# Fitting a nanobody to a Neisseria nuclease

The surface this nanobody covers is a patch of strands and loops on a GH-E family nuclease from Neisseria, mixing hydrophobic side chains with polar and charged ones. Every structure and outcome here is computed, and none has been checked by experiment.

Target sequence: MPDPGRAATALKRPNLRKPIRDSVYDRYIKLPDGSYAEKGNISNIIKPPVHIGHRYGWENRRLIKAADELGMTQSQLNEYVNDPKRTKKLFALQNKAENESHDPRFEKPGRGDLGTIKQDMRNFLNGK

Starting nanobody: QVQLQESGGGLVQAGDSLRLSCTTSGSTSSILATGWFRQAPGEEREFGASILSDGSTYYADSVKGRFTISRDNAKNTVYLQMNSLKAEDTAVYYCAALALDPRNRGKVDFYWGQGTQVTVSS

Predicted complex (target, then binder):
């Protein structure tokens, strides 16, 4: 059931805490030219300028929409994105110029769609 | 510059094992990581496994538990042991290395071998 007071206060993009940011970088080899190579796929080279971004299908706009539909508070969403168990699923290094995808295939079950995101958020709220 | 040469490919039956070898030459001390990739007809090249200079290993989910990457530094050779082979493992297998480029100070380049065919009949 939506909370009318909560509906008037839109959820904001959570800030990532330093341990979470560090854990994302730990998945990469820092190269002498400032690029990063993914340890789990060395052909994935991220050229500078580098930042942490949301993985394709797990974009911030999708997370906010899912959290809002589940009635999550800002605090719950903040803790969700800073859950150490979820950093690999949610985040990767990206070149700063990368754009969000609007591909409708991500709205289907099992492909990072809204239903999949909501189920992961329910799992998180239940301690999983 | 780094040169890579694969060997050990061939035709095998489903369930069989194969060991691929990747011999590196040239500026081998500049290698930061070596990996195996594969490409089936009509598909994009897919990461399989890697071994970093510190000995750490990483695998794609599709091969984890069946394939093992290892290295013999004395022979400048990286191996891919492929067990329980399936028809969907049929592909050209490429060795690749991530290495410093001595001609381009501070730059890192990615070097590929010529590939070796693995065909798994069912």
């Amino acid at each position: 059931m939506p909370d009318p007071g909560r509906a008037a206060t839109a959820l904001k993009r959570p800030n990532l805490r330093k341990p979470i940011r560090d854990s994302v970088y730990d998945r990469y080899i820092k190269l002498p030219d400032g690029s990063y190579a993914e340890k789990g796929n060395i052909s994935n080279i991220i050229k500078p300028p580098v930042h942490i971004g949301h993985r394709y299908g797990w974009e911030n706009r999708r997370l906010i929409k899912a959290a809002d539909e589940l009635g999550m508070t800002q605090s719950q969403l903040n803790e969700y994105v800073n859950d150490p168990k979820r950093t690999k699923k949610l985040f990767a290094l990206q070149n700063k110029a990368e754009n969000e995808s609007h591909d409708p295939r991500f709205e289907k079950p099992g492909r990072g769609d809204l239903g999949t995101i909501k189920q992961d958020m329910r799992n998180f709220l239940n301690g999983k | 510059q780094v040169q890579l040469q694969e060997s050990g490919g061939g035709l095998v039956q489903a369930g069989d094992s194969l060991r691929l070898s990747c011999t590196t030459s040239g500026s081998t001390s500049s290698i930061l990581a070596t990996g195996w990739f594969r490409q089936a007809p009509g598909e994009e090249r897919e990461f399989g496994a890697s071994i970093l200079s510190d000995g750490s290993t990483y695998y794609a989910d599709s091969v984890k538990g069946r394939f093992t990457i290892s290295r013999d530094n004395a022979k400048n050779t990286v191996y891919l042991q492929m067990n329980s082979l399936k028809a969907e493992d049929t592909a050209v297998y490429y060795c690749a290395a991530l290495a410093l480029d001595p001609r381009n100070r501070g730059k890192v380049d990615f070097y590929w071998g010529q590939g070796t065919q693995v065909t798994v009949s069912s």

Residues are numbered sequentially along each chain, without an antibody numbering scheme. The target's I29, L31, A37 and I45 lie in strands, while its P32, D33 and the stretch from K39 to S43 lie in loops. Each candidate is made from the current lead and compared with it. Replacements are always in the binder.

## The CDR loops over the patch

The binder's L100, in CDR3, rests on the target's P32. Could L100->I cost the binder some of its grip? No, the predicted grip tightens, and this candidate becomes the current lead. I100 touches the same proline. Its earlier branch point may fit the ring better, though the contacts alone do not explain the gain.

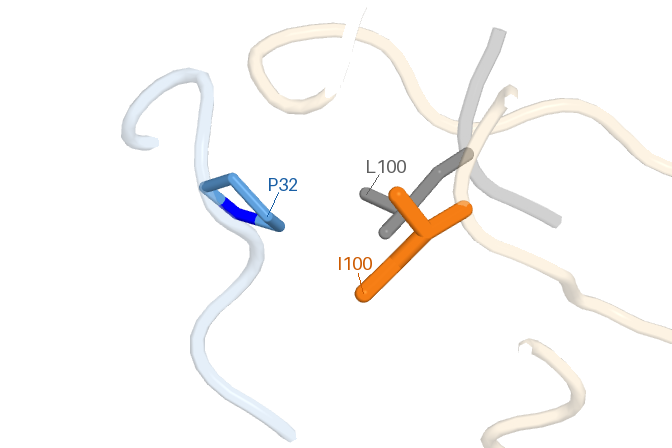
L100->I beside the target's P32, with the old side chain in gray, the new one in orange and target residues in blue. Here and below, any dashes link polar atoms that lie close in one sampled model; the text goes by what most predictions agree on, which may be fewer bonds.

L52, in CDR2, lies against the target's I29 and K39, while F110, in CDR3, covers its I42 and S43. What is the expected effect of L52->R + F110->W? Binding is expected to diminish greatly, and no reliable pose emerges. Arginine might be repelled by K39, or tryptophan might be too bulky beside I42.

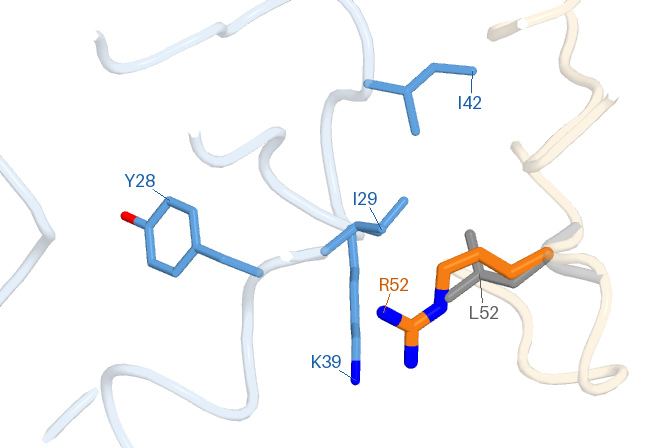
L52->R near the target's Y28, I29, K39 and I42, with the variant laid onto the earlier pose.

In CDR3, L98 grazes the target's I29, L31, A37 and I42, and R105 makes no lasting contact. Does L98->Y + R105->E impair binding? Yes, predicted binding is badly impaired, with no dependable placement on the target. Tyrosine may crowd that hydrophobic hollow, although the charge reversal could also disturb the loop.

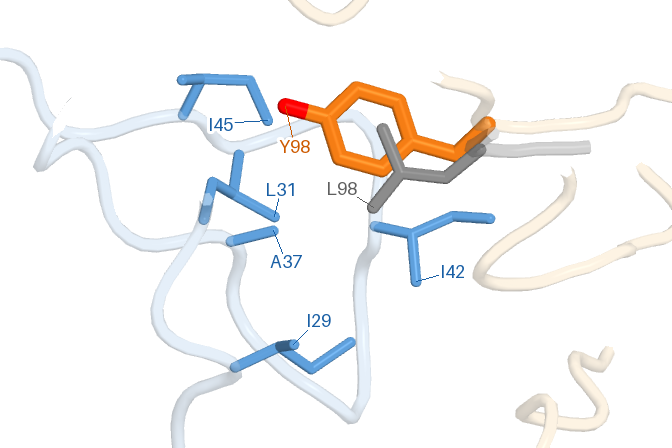
L98->Y among the target's I29, L31, A37, I42 and I45.

A33, in CDR1, sits against the target's I42, and G106, in CDR3, brushes its P32 and D33. What verdict would you give A33->E + G106->I? Strongly unfavourable: predicted binding falls, and the complex cannot be modelled with confidence. A charge against isoleucine is a plausible cause, but so is a branched residue replacing a flexible glycine.

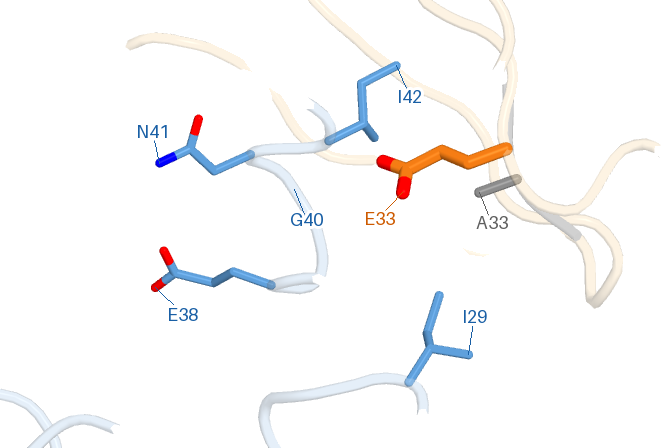
A33->E near the target's I29, E38, G40, N41 and I42.

## The binder's face around I42

T34 and G35, in CDR1, only skim the target's I42. Would the T34->A + G35->I candidate be expected to bind less well than the current lead? Yes, much weaker binding is predicted. A34 has no steady contact. I35 does reach I42, but the framework's F37 loses that residue, and F47 comes away from the target's G40 and N41. The added bulk probably props the surfaces apart.

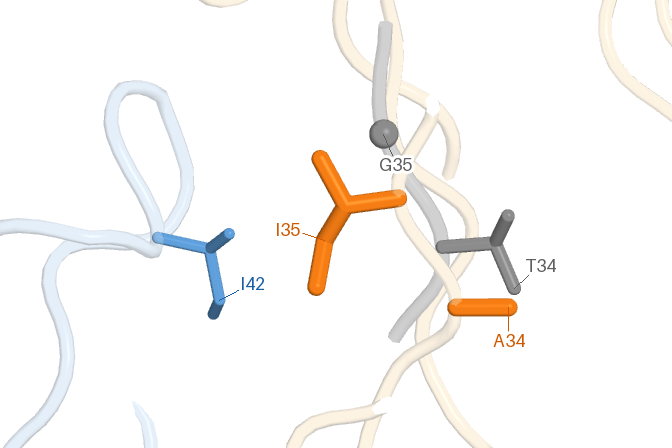
T34->A + G35->I beside the target's I42.

A33 meets the target's I42, and V108, in CDR3, leans on its L31. Could A33->L + V108->H weaken the binder's hold? Yes, the modelled hold loosens and the pose shifts. L33 now lies on the target's I29 and L31, while H108 hydrogen-bonds to D33 and touches I45. Other contacts form too, but F37 leaves S43, and F47 leaves G40 and N41. The new contacts apparently do not repay the loss of the old seating.

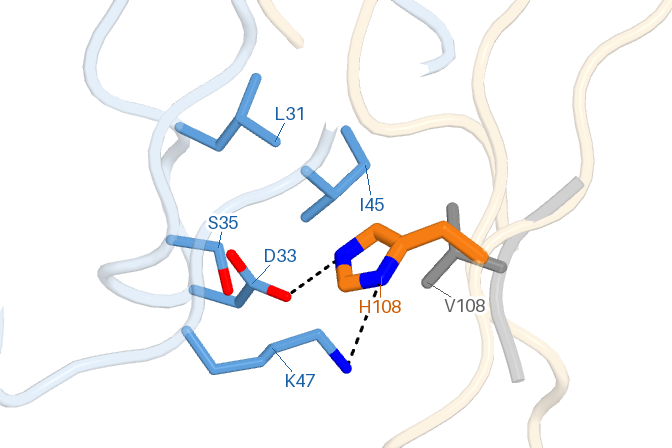
V108->H near the target's L31, D33, S35, I45 and K47, with the old binder laid onto the new pose.

In CDR2, S50 hydrogen-bonds to the backbone of the target's K39 and touches I42, while Y58 lies over K39 and G40. In short, what should S50->E + Y58->N do to binding? It is expected to diminish sharply. E50 hydrogen-bonds to the backbone of G40, N41 and I42, but both N58 and L52 lack contact with K39. Burying a charge and giving up the aromatic ring may cost more than those bonds return.

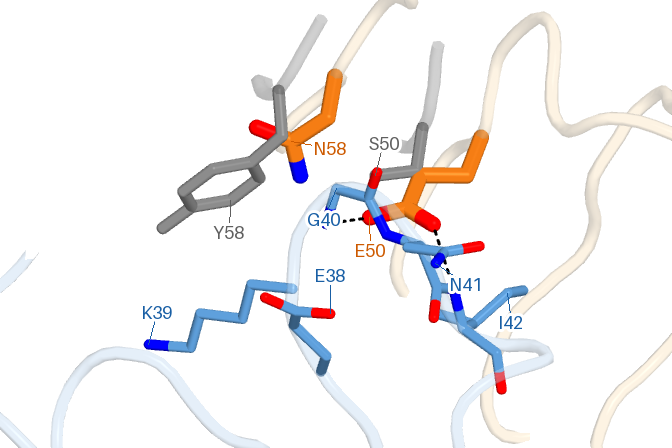
S50->E + Y58->N along the target's E38, K39, G40, N41 and I42.

## The margins of the interface

V108 rests on the target's L31. Does V108->S impair binding? No, predicted binding is left about intact, and the current lead stays. Serine hardly reaches L31, which suggests that this hydrophobic contact contributes little.

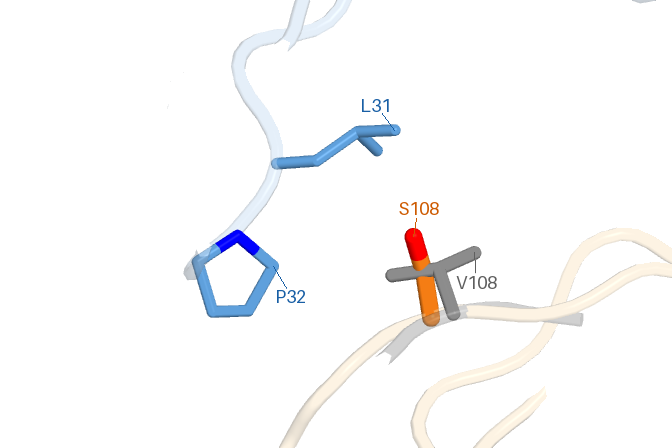
V108->S beside the target's L31 and P32.

L52 spans the target's I29 and K39. How would you judge L52->T? Neutral: predicted binding is essentially flat, so leucine is kept. Threonine gives up K39 but still meets I29, and that seems to be enough here.

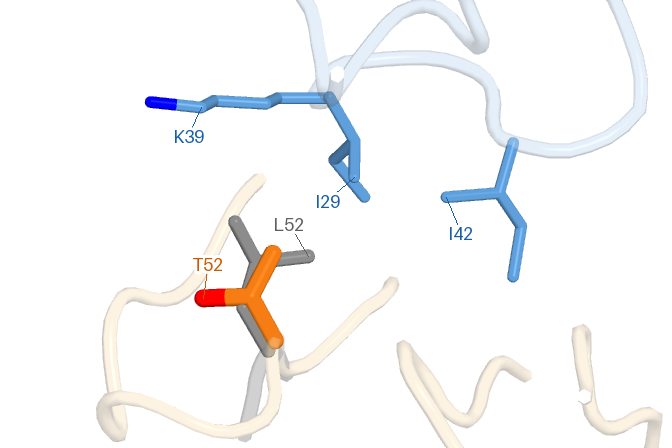
L52->T near the target's I29, K39 and I42.

T34 lightly touches the target's I42, as G106 does its P32 and D33. Should T34->I + G106->S be expected to bind less well? No, better binding is predicted, and both replacements enter the current lead. The contacts at both positions stay as faint as before and offer no explanation. The loops may be steadier, but neither replacement can be credited alone.

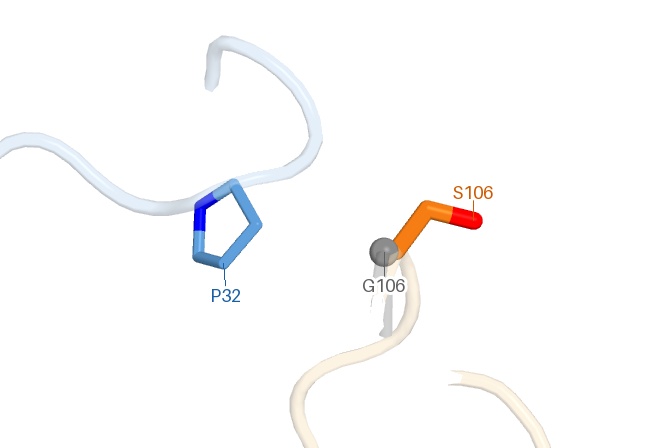
G106->S beside the target's P32.

## Along the target's loops

A33 abuts the target's I42, and S106 just reaches its P32 and D33. Could A33->R + S106->P cost the binder some grip? Yes, the predicted grip loosens greatly, leaving no trustworthy pose. Arginine is long and charged for the space beside I42, and proline could bend CDR3 out of shape.

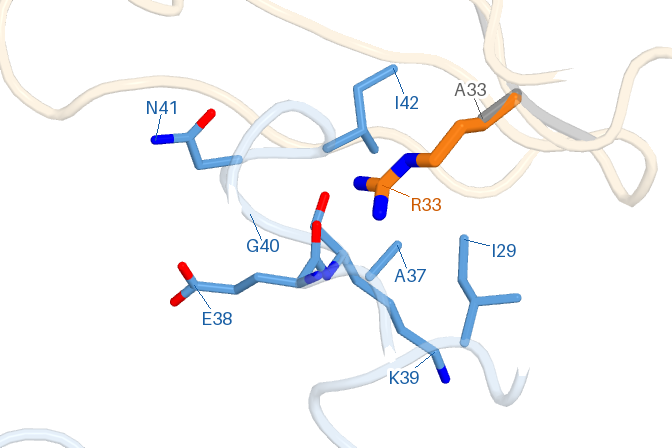
A33->R near the target's I29, A37 and E38 through I42, with the variant laid onto the earlier pose.

S50 touches the target's I42 and hydrogen-bonds to its K39 backbone. What effect do you expect from S50->L? Binding is expected to drop steeply. Leucine touches I42 but cannot make the side-chain hydrogen bond, and the binder shifts. Despite fresh contacts elsewhere, A33 loses I42, F37 loses S43 and F47 loses G40. Taken with the glutamate candidate, this suggests a space suited to a small polar residue.

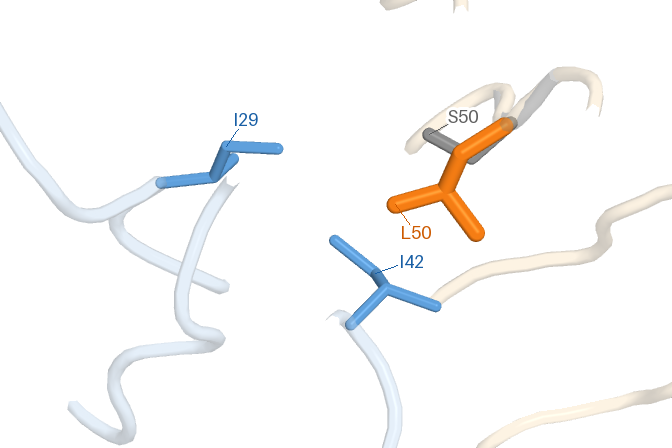
S50->L near the target's I29 and I42, with the old binder laid onto the new pose.

Y58 covers the target's K39 and G40. Does Y58->H harm binding? No, modelled binding is about the same, and tyrosine stays. Histidine keeps both contacts, and F47 picks up I42. Either flat ring seems able to lie along this loop.

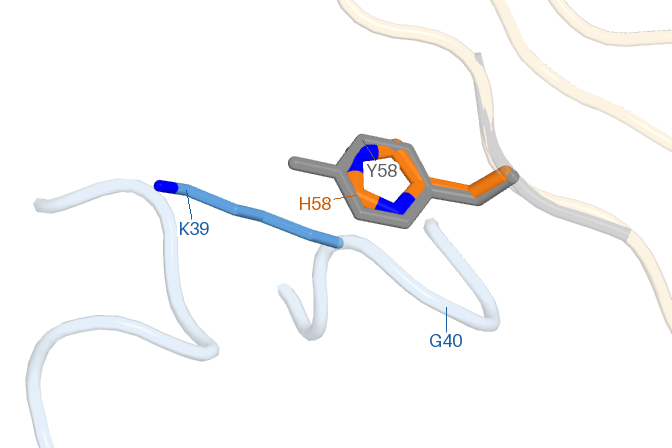
Y58->H against the target's K39 and G40.

G35 has only a glancing contact with the target's I42, as does S106 with P32 and D33. What is your verdict on G35->I + S106->K? Very unfavourable, with predicted binding far down. K106 remains barely in touch, despite the nearby acidic D33. I35 and L98 press on I42, but F37 loses it, F47 loses N41, and the S50 hydrogen bond disappears. Similar framework losses in both I35 candidates point to crowding at position 35, though neither tests it alone.

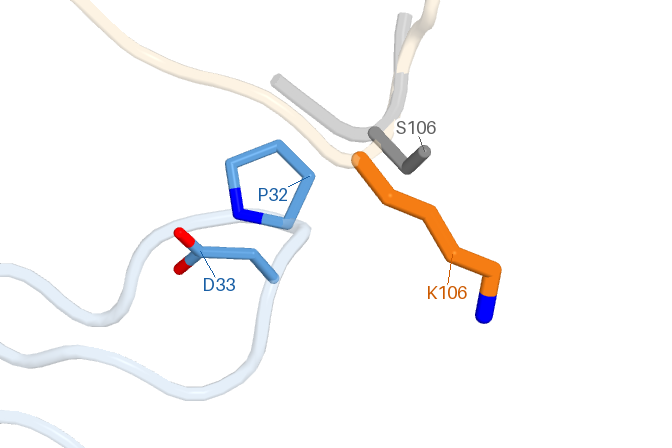
S106->K near the target's P32 and D33.

A33 lies on the target's I42, with S106 at the fringe of P32 and D33. Is weaker binding to be expected from A33->K + S106->D? Yes, far weaker binding is predicted, and no convincing pose is found. Every candidate with a charge at position 33 has lost its pose, which suggests a poor match to I42. Here, repulsion between the binder's D106 and the target's D33 could also contribute.

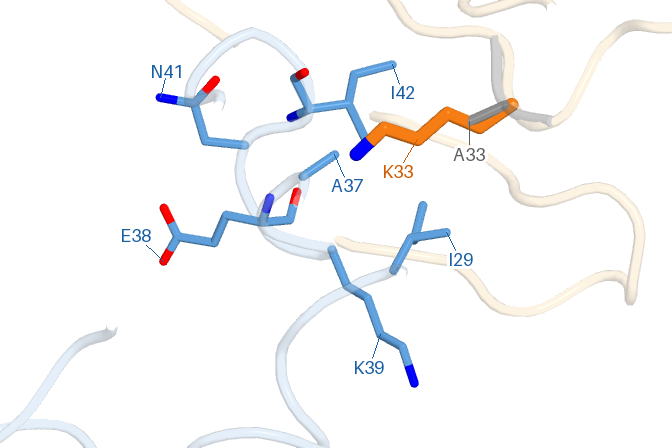
A33->K near the target's I29, A37, E38, K39, N41 and I42, with the variant laid onto the earlier pose.

## The base of CDR3 and the neighbouring loops

F110 lies across the target's I42, S43 and I45. Could F110->Y loosen the binder's grip? Yes, the predicted grip loosens. Tyrosine hydrogen-bonds to the backbone of I42 and S43, and F47 gains I42, but the ring no longer packs against S43 or I45. Accommodating the hydroxyl probably costs more than its bonds are worth.

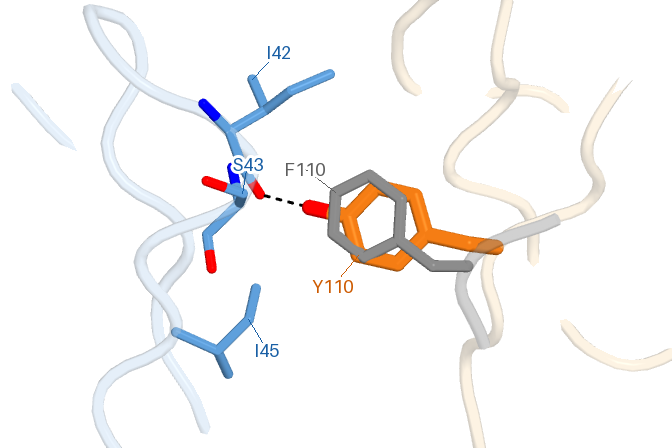
F110->Y beside the target's I42, S43 and I45.

S30, in CDR1, has no steady partner, while F110 meets the target's I42, S43 and I45. What outcome would you expect for S30->G + F110->L? Binding is expected to improve, and this pair joins the current lead. G30 stays clear of the target. L110 keeps I42 and S43 but lets go of I45, and S50 stops packing on I42. A smaller hydrophobic residue may sit more easily here, or glycine may relax CDR1; the contacts do not settle it.

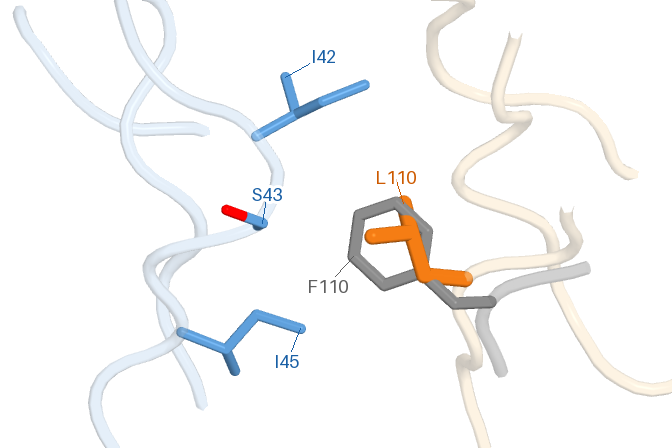
F110->L beside the target's I42, S43 and I45.

A33 touches the target's I42, and Y58 rests along its K39 and G40. Does A33->L + Y58->E impair binding? Yes, predicted binding suffers severely. L33 reaches I29 as well as I42, and E58 keeps only K39. Meanwhile F37 loses S43, F47 loses N41 and L52 loses K39. The framework also slips in the earlier L33 candidate, so bulk at position 33 is a suspect, alongside the missing ring at 58.

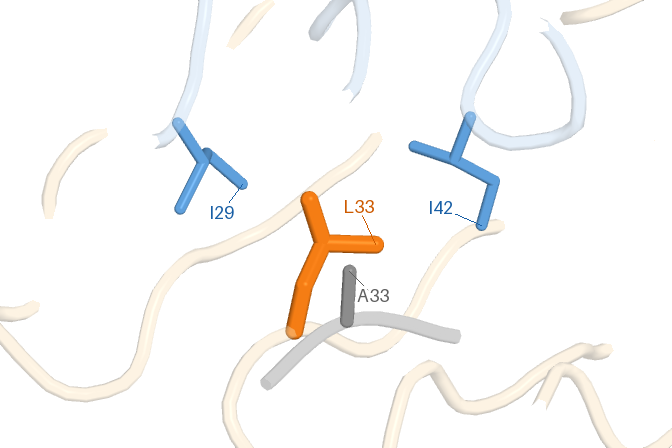
A33->L near the target's I29 and I42.

## What this target wants

The best design overall carries S30->G + T34->I + L100->I + G106->S + F110->L. It is predicted to bind far better than the starting nanobody, with a confidently modelled interface.

Final nanobody: QVQLQESGGGLVQAGDSLRLSCTTSGSTSGILAIGWFRQAPGEEREFGASILSDGSTYYADSVKGRFTISRDNAKNTVYLQMNSLKAEDTAVYYCAALAIDPRNRSKVDLYWGQGTQVTVSS

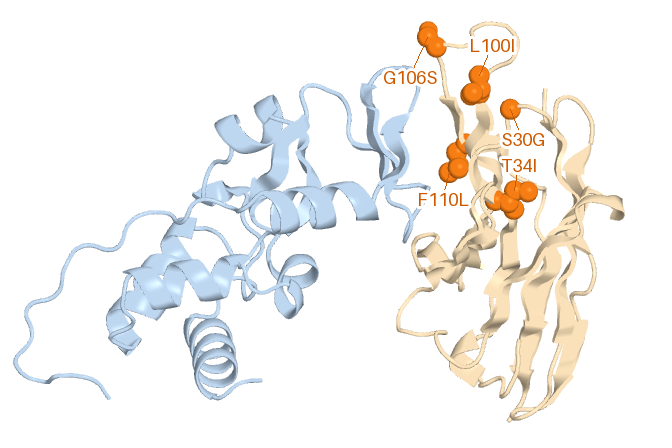
The whole final complex, with the target in pale blue, the binder in pale orange and side chains that differ from the start as orange spheres.

The predictions favor a close, mostly hydrophobic fit around the target's I42, supplied by the binder's A33, F37 and L110. Beside it, F47 covers the target's G40 and N41, and the small polar S50 hydrogen-bonds to the K39 backbone. Positions 33 and 35 appear best left as alanine and glycine, although their replacements always come paired with others. Position 110 appears to suit a nonpolar side chain of moderate size.

Further out, the predictions favor isoleucine over leucine at 100, against the target's P32, and a ring at 58, along K39 and G40. Position 52 accepts leucine or threonine against I29, and 108 accepts valine or serine near L31.

The predictions argue against charge or added bulk around I42, and against gaining a contact by unseating F37 and F47. New hydrogen bonds deserve similar caution, since the candidates that add them at positions 50, 108 or 110 are all predicted to bind less well.